The starting design is a nanobody that sits across a helical face of Csm2, a subunit of type III-A CRISPR complexes, here from Bacillota. Every structure and binding outcome below comes from a model, and none has been measured.

Target: MKKCVEKAEAVITSLQKNRIKGITTNKLRNLLSLTNFLFDMSRQEGDVLSEEMQERVAYTRMRFAYEAGRDQEVKEFIEKAELMTVMKAIGNSKSRLEQFCRYMESLVGFHKFYFESEGR

Starting nanobody: EVQLVESGGGLVQPGGSLRLSCTASGMISDIIAMGWYRQAPGNQRELAATIFALGRTKYADSVKGRFTISRDKNTVYLQMNSLKPEDTAVYYCHLYLLSEDLRLVDYWGQGTQVTVSS

Backbone model:
């Protein structure tokens, strides 16, 4: 399934057109760190996520909103990648949670490779 | 687990052309980018050309207009025209992918020598 990588490419390239440096690689990795363990924990879930797992996803979404509130570059990235919407759509679905985790890693991978020369 | 097989290097005169190819085989998951890096003696490895999943390309300034990268599934090609002695280097195929277990992994070919001299 290629949609995650292709969507990530489209998001990252749309940021380039403004010649404004968007979110740095470090800031993006900090966002990714908020999703650490979600993929690993999902392996112990059935197709319908437990209430505990759903609460962890909701907490992660709240942490993204917090980071968006404190940093304009992070806010613009979260909005362009539609991360609040994508996380809300997970609901109780293990499949959608795993797709979200794959999407996040795709964003990081493409961003790093495409913009590596801009970061330190 | 993933293997890259390169071909197409060699010796050419200035102004000549070569076409490099590289095929990835094995457990190929989501490809983020494929491309070619080059390394001349005494220098660091540098990007020559990259092609991304949606077909966008990036080139080093030193090769723009002379090199063309293209991809067909798991095979990447580098058409090198108007070759100059400065293009002499070992050219390495590069694959950057997202594995099924969500790891970002680089793979490199063994390298193929391109020599441009009269």
């Amino acid at each position: 399934m290629k949609k995650c990588v292709e969507k990530a490419e489209a998001v990252i390239t749309s940021l380039q057109k403004n010649r404004i440096k968007g979110i740095t690689t470090n800031k993006l990795r900090n966002l990714l760190s908020l999703t650490n363990f979600l993929f690993d924990m999902s392996r112990q879930e059935g197709d319908v996520l437990s209430e505990e797992m759903q609460e962890r996803v909701a907490y992660t979404r709240m942490r993204f909103a917090y980071e968006a509130g404190r940093d304009q570059e992070v806010k613009e990235f979260i909005e362009k990648a539609e991360l609040m919407t994508v996380m809300k759509a997970i609901g109780n679905s293990k499949s959608r949670l795993e797709q979200f985790c794959r999407y996040m890693e795709s964003l990081v991978g493409f961003h790093k490779f495409y913009f590596e020369s801009e970061g330190r | 687990e993933v293997q890259l097989v390169e071909s197409g290097g060699g010796l050419v005169q200035p102004g000549g052309s070569l076409r490099l190819s590289c095929t990835a085989s094995g457990m190929i998951s989501d490809i983020i980018a494929m491309g070619w890096y080059r390394q001349a003696p005494g220098n660091q490895r540098e990007l020559a050309a990259t092609i991304f999943a949606l077909g966008r390309t990036k080139y080093a300034d030193s090769v723009k207009g002379r090199f063309t990268i293209s991809r067909d599934k798991n095979t990447v090609y580098l058409q090198m025209n108007s070759l100059k002695p400065e293009d002499t280097a070992v050219y390495y195929c590069h694959l950057y992918l997202l594995s099924e277990d969500l790891r970002l992994v680089d793979y490199w070919g063994q390298g193929t020598q391109v020599t441009v001299s009269s």

Numbering runs sequentially along each chain, with no antibody scheme applied. CDR1 reaches the target's V5, R102, G109 and F110. CDR2 lies between the target's helix carrying E6, E9, A10 and T13 and its aromatic patch of F110, F113 and Y114. CDR3 follows the target from R102 to F113 and also reaches F39. Each design is compared with the best so far, the reference, which at first is this starting sequence. Mutations always refer to the nanobody.

The first mutation is L98->H in CDR3, where the leucine rests against the target's R102, E105 and S106. The variant shows reduced predicted binding. The model cannot place it reliably, so there are no new contacts to read. A polar ring may be a poor substitute for leucine against the hydrocarbon stems of arginine and glutamate.

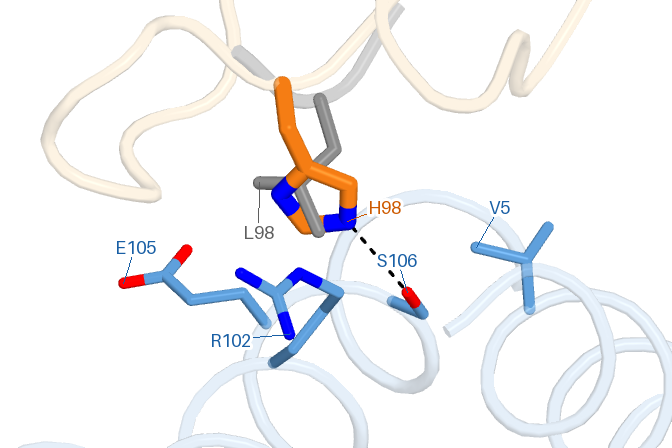
L98->H near the target's R102, E105 and S106, with the old side chain gray, the new one orange and target residues blue. Here and below, any dashes link polar atoms that lie close in one sampled model; some don't hold up in repeat predictions, and the text doesn't count them.

Next, A53->S is paired with L102->G. The backbone of A53 hydrogen-bonds to the target's E9, while L102 lies against the target's F39, C101, R102 and E105. If both mutations are made, binding is likely to be much poorer, and the model finds no dependable pose. One adds a hydroxyl and the other removes a hydrophobic side chain, but this design cannot separate their effects.

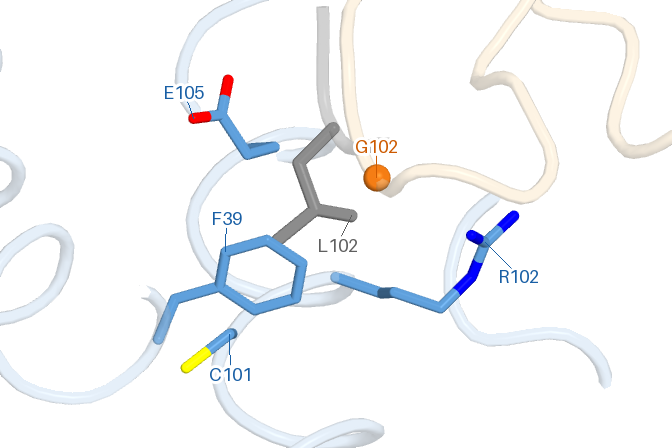
L102->G beside the target's F39, C101, R102 and E105.

T50->N changes a CDR2 residue that leans on the target's F113. It seems to leave predicted affinity about intact. Asparagine meets the same ring, suggesting that either small polar side chain will do. The reference keeps T50.

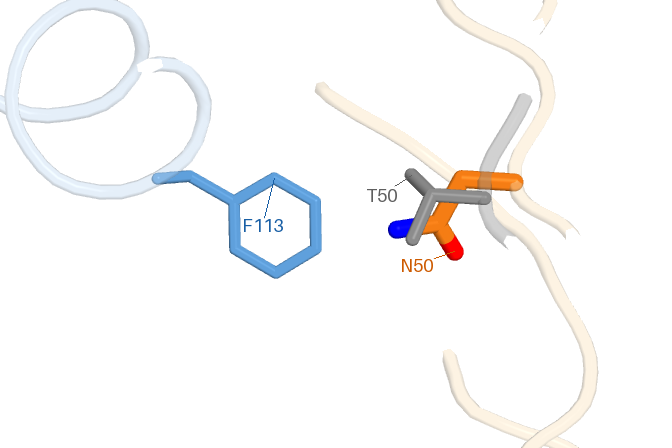
T50->N next to the target's F113.

F52->Y comes with L104->V. F52 nestles among the target's F110, F113 and Y114, and L104 covers its G109. The computed call on binding is strongly unfavorable, with no trustworthy placement. The added hydroxyl could crowd the aromatic patch, or valine could fall short of G109.

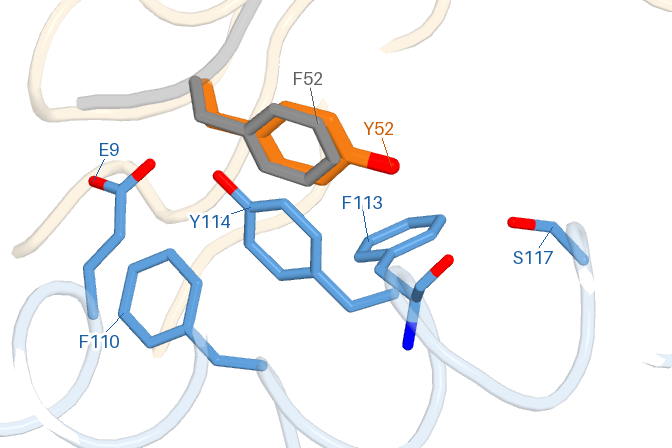
F52->Y among the target's E9, F110, F113 and Y114.

D30->E lengthens a CDR1 residue that touches the target's V5 and forms a salt bridge with its R102. The variant shows sharply reduced predicted binding and no settled pose. Since the charge is unchanged, the likely issue is geometry: an extra methylene may carry the carboxylate out of position.

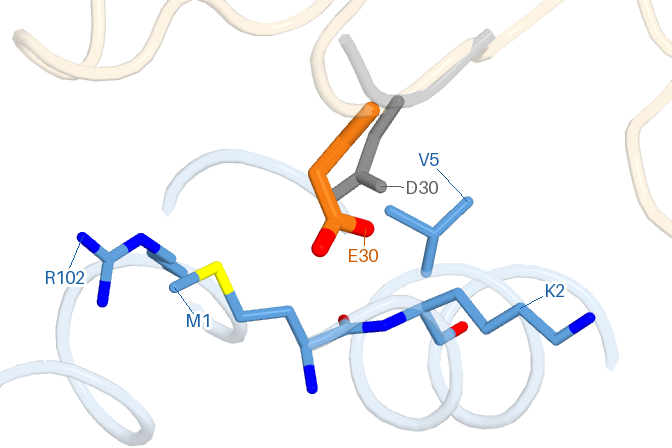
D30->E near the target's V5 and R102.

The following design combines D30->I, I32->L, R56->Q and L102->Y. On the target, D30 pairs with R102, I32 covers G109 and F110, R56 touches T13, and L102 contacts the F39 and E105 area. With these mutations, binding is likely to be far poorer, and the pose is uncertain. Isoleucine cannot make the salt bridge, which is a plausible cost, though the other mutations may contribute.

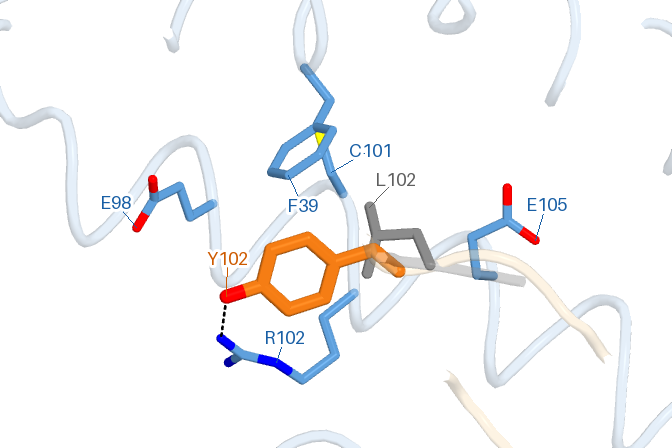
L102->Y with the target's F39, C101, R102 and E105.

L54->V alters the CDR2 residue that lies along the target's E6, E9 and A10 and hydrogen-bonds to E9 through its backbone. It seems to diminish predicted affinity greatly, leaving no reliable pose. Valine is shorter and branches closer to the backbone, so it may miss the helix or disturb the turn that supplies the hydrogen bond.

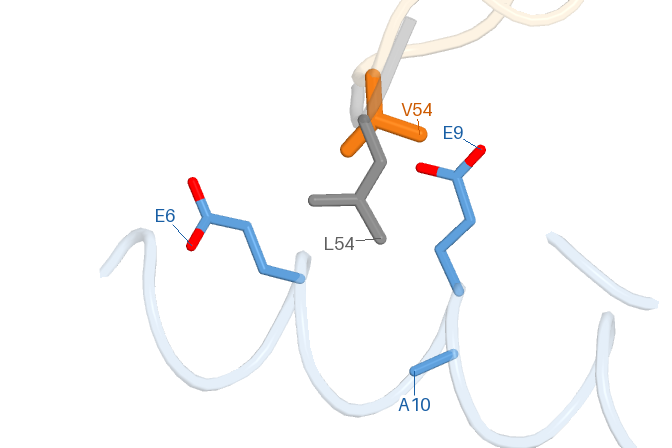
L54->V against the target's E6, E9 and A10.

Tyrosines go in together with F52->Y, L54->Y, E100->Y and L102->Y. F52 occupies the target's aromatic patch, L54 lines its E9 helix, and L102 contacts its F39 and R102, which E100 only grazes. The predicted effect on binding is strongly unfavorable, and the model cannot settle on a placement. The combined bulk may be too much for this surface, but no single tyrosine can be blamed.

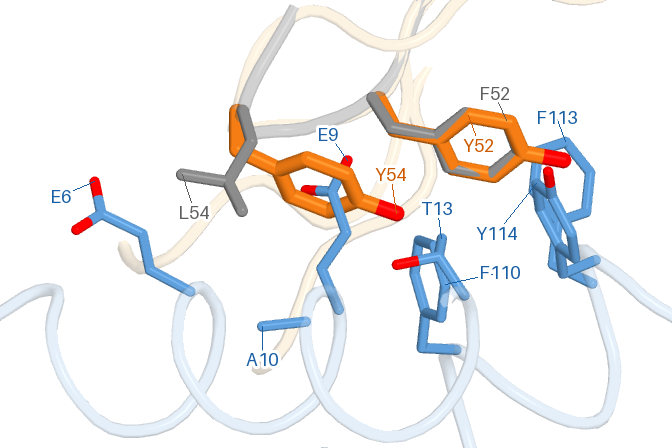
L54->Y and F52->Y, laid onto the earlier design's pose, near the target's E6, E9, A10, F110, F113 and Y114.

Y96->R replaces a CDR3 ring that lies over the target's G109 and F113. The variant shows greatly reduced predicted binding, with no credible pose. Glycine leaves a flat spot on a helix that a ring can cover well. Arginine probably covers it less well, and it would bring a positive charge near the target's K112.

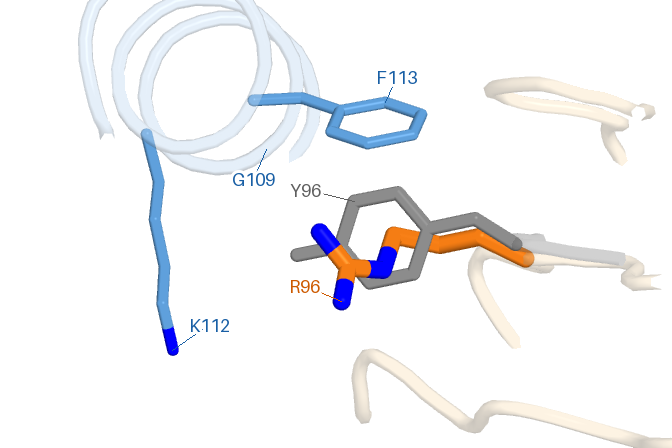
Y96->R beside the target's G109, K112 and F113.

R56->N shortens a CDR2 side chain that touches the target's T13. If this mutation is made, binding is likely to be much better. N56 hydrogen-bonds to the target's E9 and Y114, and its short amide appears well sized to link the two helices. Nearby, F52 gains contact with E9 and A53 with F110. K58 moves its hydrogen bond from the backbone of Y114 to that of F113, while A33 loses contact with F113. This design becomes the reference.

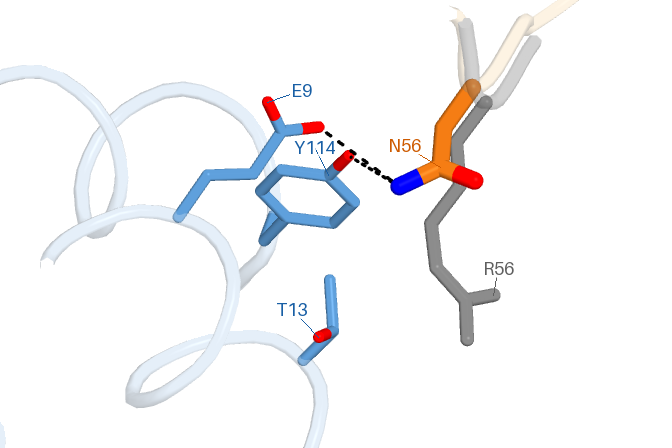
R56->N with the target's E9, T13 and Y114.

On that background come I32->L and F52->I. I32 covers the target's G109 and F110, and F52 touches its E9, F110, F113 and Y114. The pair seems to diminish predicted affinity. L32 keeps the same partners, I52 keeps the aromatic ones but loses E9, and A33 regains F113. So little changes that the contacts do not clearly explain the drop, though the altered branching at either site might fit less snugly.

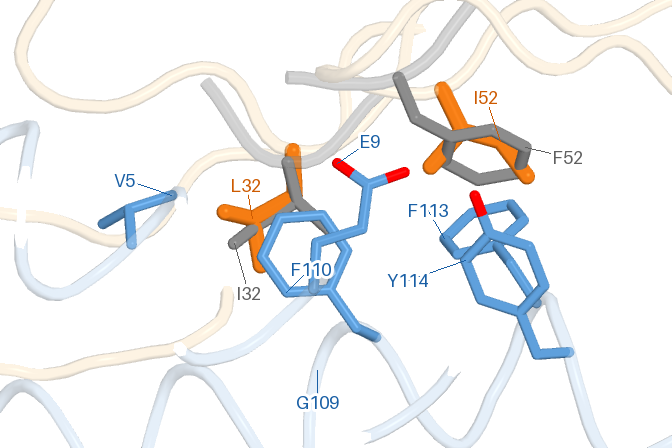
F52->I and I32->L near the target's E9, G109, F110, F113 and Y114.

L98->Q revisits the leucine against the target's R102, E105 and S106, whose backbone also hydrogen-bonds to R102 in this reference. The computed call on binding is strongly unfavorable, and no firm pose emerges. Together with the histidine result, this suggests the position wants a nonpolar side chain despite its charged neighbors.

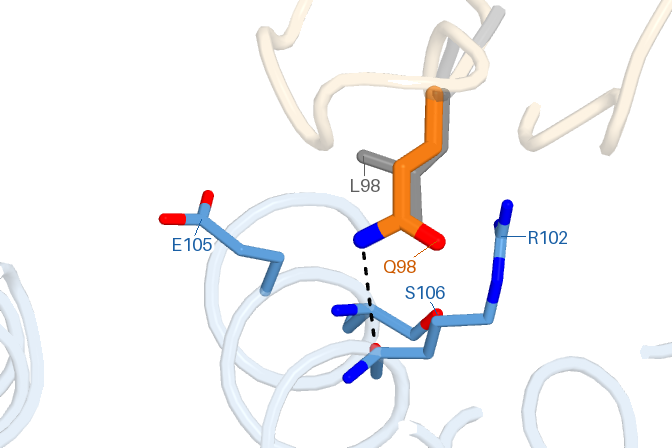
L98->Q beside the target's R102, E105 and S106.

Another design combines I32->V, F52->W, N56->D and L102->Y. On the target, I32 covers G109 and F110, F52 fills the aromatic patch, N56 links E9 and Y114, and L102 contacts the F39 and E105 area. The variant shows much reduced predicted binding and cannot be placed with confidence. Aspartate would put a negative charge beside E9, and the larger rings could crowd the interface, but these effects are not separated.

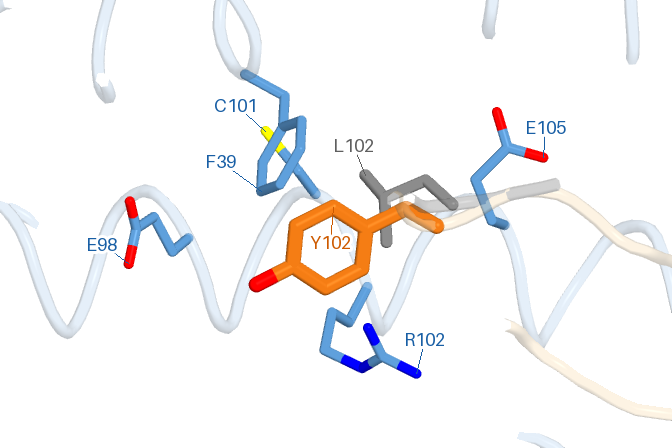
L102->Y, laid onto the earlier design's pose, near the target's F39, C101, R102 and E105.

F52->L is paired with L102->G. F52 touches the target's E9 and aromatic patch, and L102 lies against the target's F39, C101, R102 and E105. With both mutations, binding is likely to be better. L52 retains F110 and F113, while G102 only skims the target's R102 and E105. I32, A33 and T50 all gain contact with F113, although K58 loses its hydrogen bond there.

The smaller residue at 52 may let its neighbors close around F113, but neither mutation is isolated. L102->G also appeared in the much poorer design with A53->S, which now casts suspicion on the serine, although the backgrounds differ. The reference now carries N56, L52 and G102.

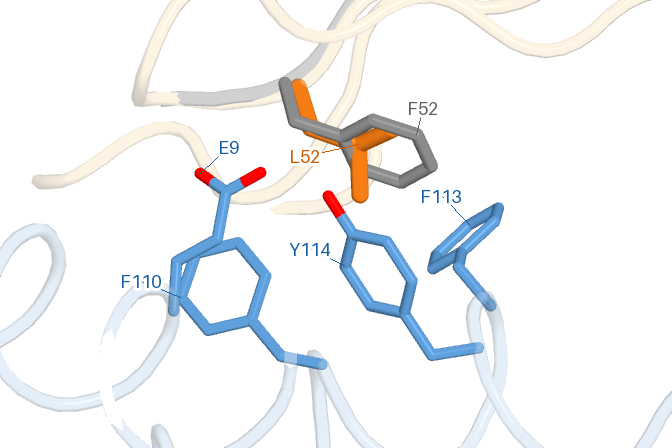
F52->L among the target's E9, F110, F113 and Y114.

Next are I32->S, L52->Q, K58->R and Y96->R. All the original residues touch the target's F113. I32 also meets G109 and F110, L52 meets F110, K58 meets Y114, and Y96 meets G109 and K112. The set seems to diminish predicted affinity severely, and the pose is unresolved. Much of the hydrophobic cover over the patch turns polar, and Y96->R was already very unfavorable alone.

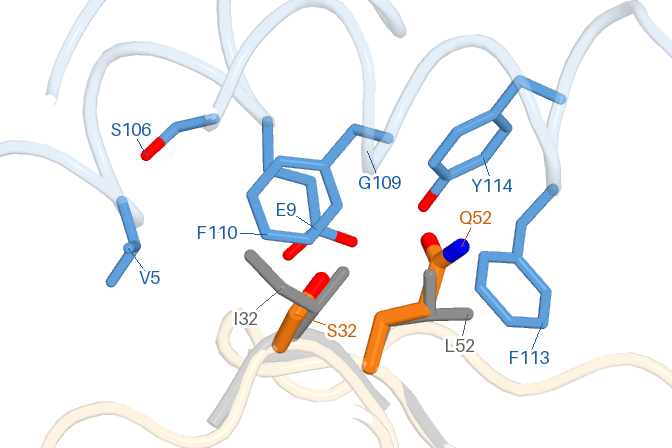
I32->S and L52->Q, laid onto the earlier design's pose, near the target's G109, F110, F113 and Y114.

Y96->G removes the side chain lying over the target's G109, K112 and F113. The predicted effect on binding is strongly unfavorable. G96 makes only glancing contact with F113, T50 and L52 lose that ring, and N56 loses its hydrogen bond to Y114. New contacts from Y37 to the target's G119 and from L52 to E9 do not compensate. The tyrosine appears to support the arrangement around F113 as well as making contacts of its own.

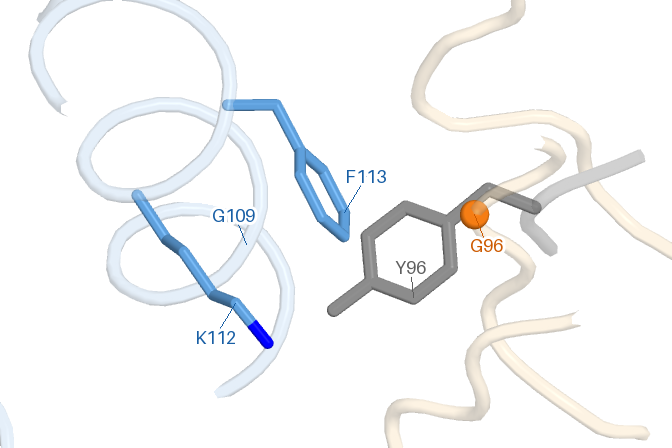
Y96->G next to the target's G109, K112 and F113.

S29->I is combined with L98->V, E100->P and D101->G. S29 has no steady target contact, while L98 rests on the target's R102 and E105 and hydrogen-bonds to R102 through its backbone. E100 brushes the target's R102, and D101 its F39. The variant shows improved predicted binding. I29 now lies against R102, V98 preserves the leucine's contacts, and P100 and G101 lightly touch the target's F39 and R43. I32 also gains the target's S106, A53 gains V5 and R103 gains N36, while the nanobody's D106 loses a salt bridge to K112.

Extra nonpolar cover on R102 could help, as could a CDR3 turn reshaped by proline and glycine, but the credit cannot be divided. All of these mutations are kept.

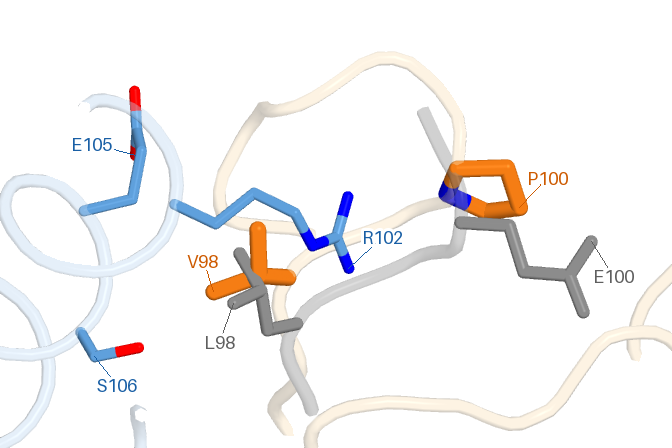
L98->V and E100->P near the target's R102, E105 and S106.

That design is the best overall, carrying S29->I, F52->L, R56->N, L98->V, E100->P, D101->G and L102->G. It is predicted to bind far better than the start, and its interface is modelled with confidence.

Final nanobody: EVQLVESGGGLVQPGGSLRLSCTASGMIIDIIAMGWYRQAPGNQRELAATILALGNTKYADSVKGRFTISRDKNTVYLQMNSLKPEDTAVYYCHLYLVSPGGRLVDYWGQGTQVTVSS

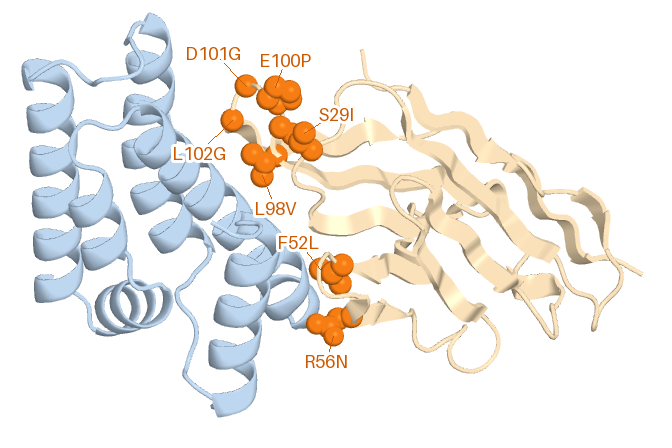
The final complex, with the target pale blue, the nanobody pale orange and side chains that differ from the start as orange spheres.

The predictions favor a binder that covers the target's G109, F110 and F113 with a tyrosine at 96 and medium-sized hydrophobic residues such as I32 and L52. At the target's E9, they favor backbone hydrogen bonds from A53 and L54, leucine's reach along the helix, and a short neutral amide at 56 that also engages Y114. That asparagine is the clearest gain from a single mutation.

Around the target's R102, the favored arrangement is an aspartate at 30, backbone hydrogen bonds from 98 and 99, and a nonpolar side chain at 98, with I29 adding cover in the best design. That model also has R103 forming a salt bridge with the target's D40, and L104 lying along E105, V108 and G109. Position 50 accepts threonine or asparagine, and 102 can do without a side chain, at least alongside L52.

The predictions argue against polar replacements at 98, losing the ring at 96, lengthening D30 or swapping L54 for valine. Larger aromatics at 52, 54 and 102 also appear only in much poorer designs, though always with other mutations, so that warning is less certain.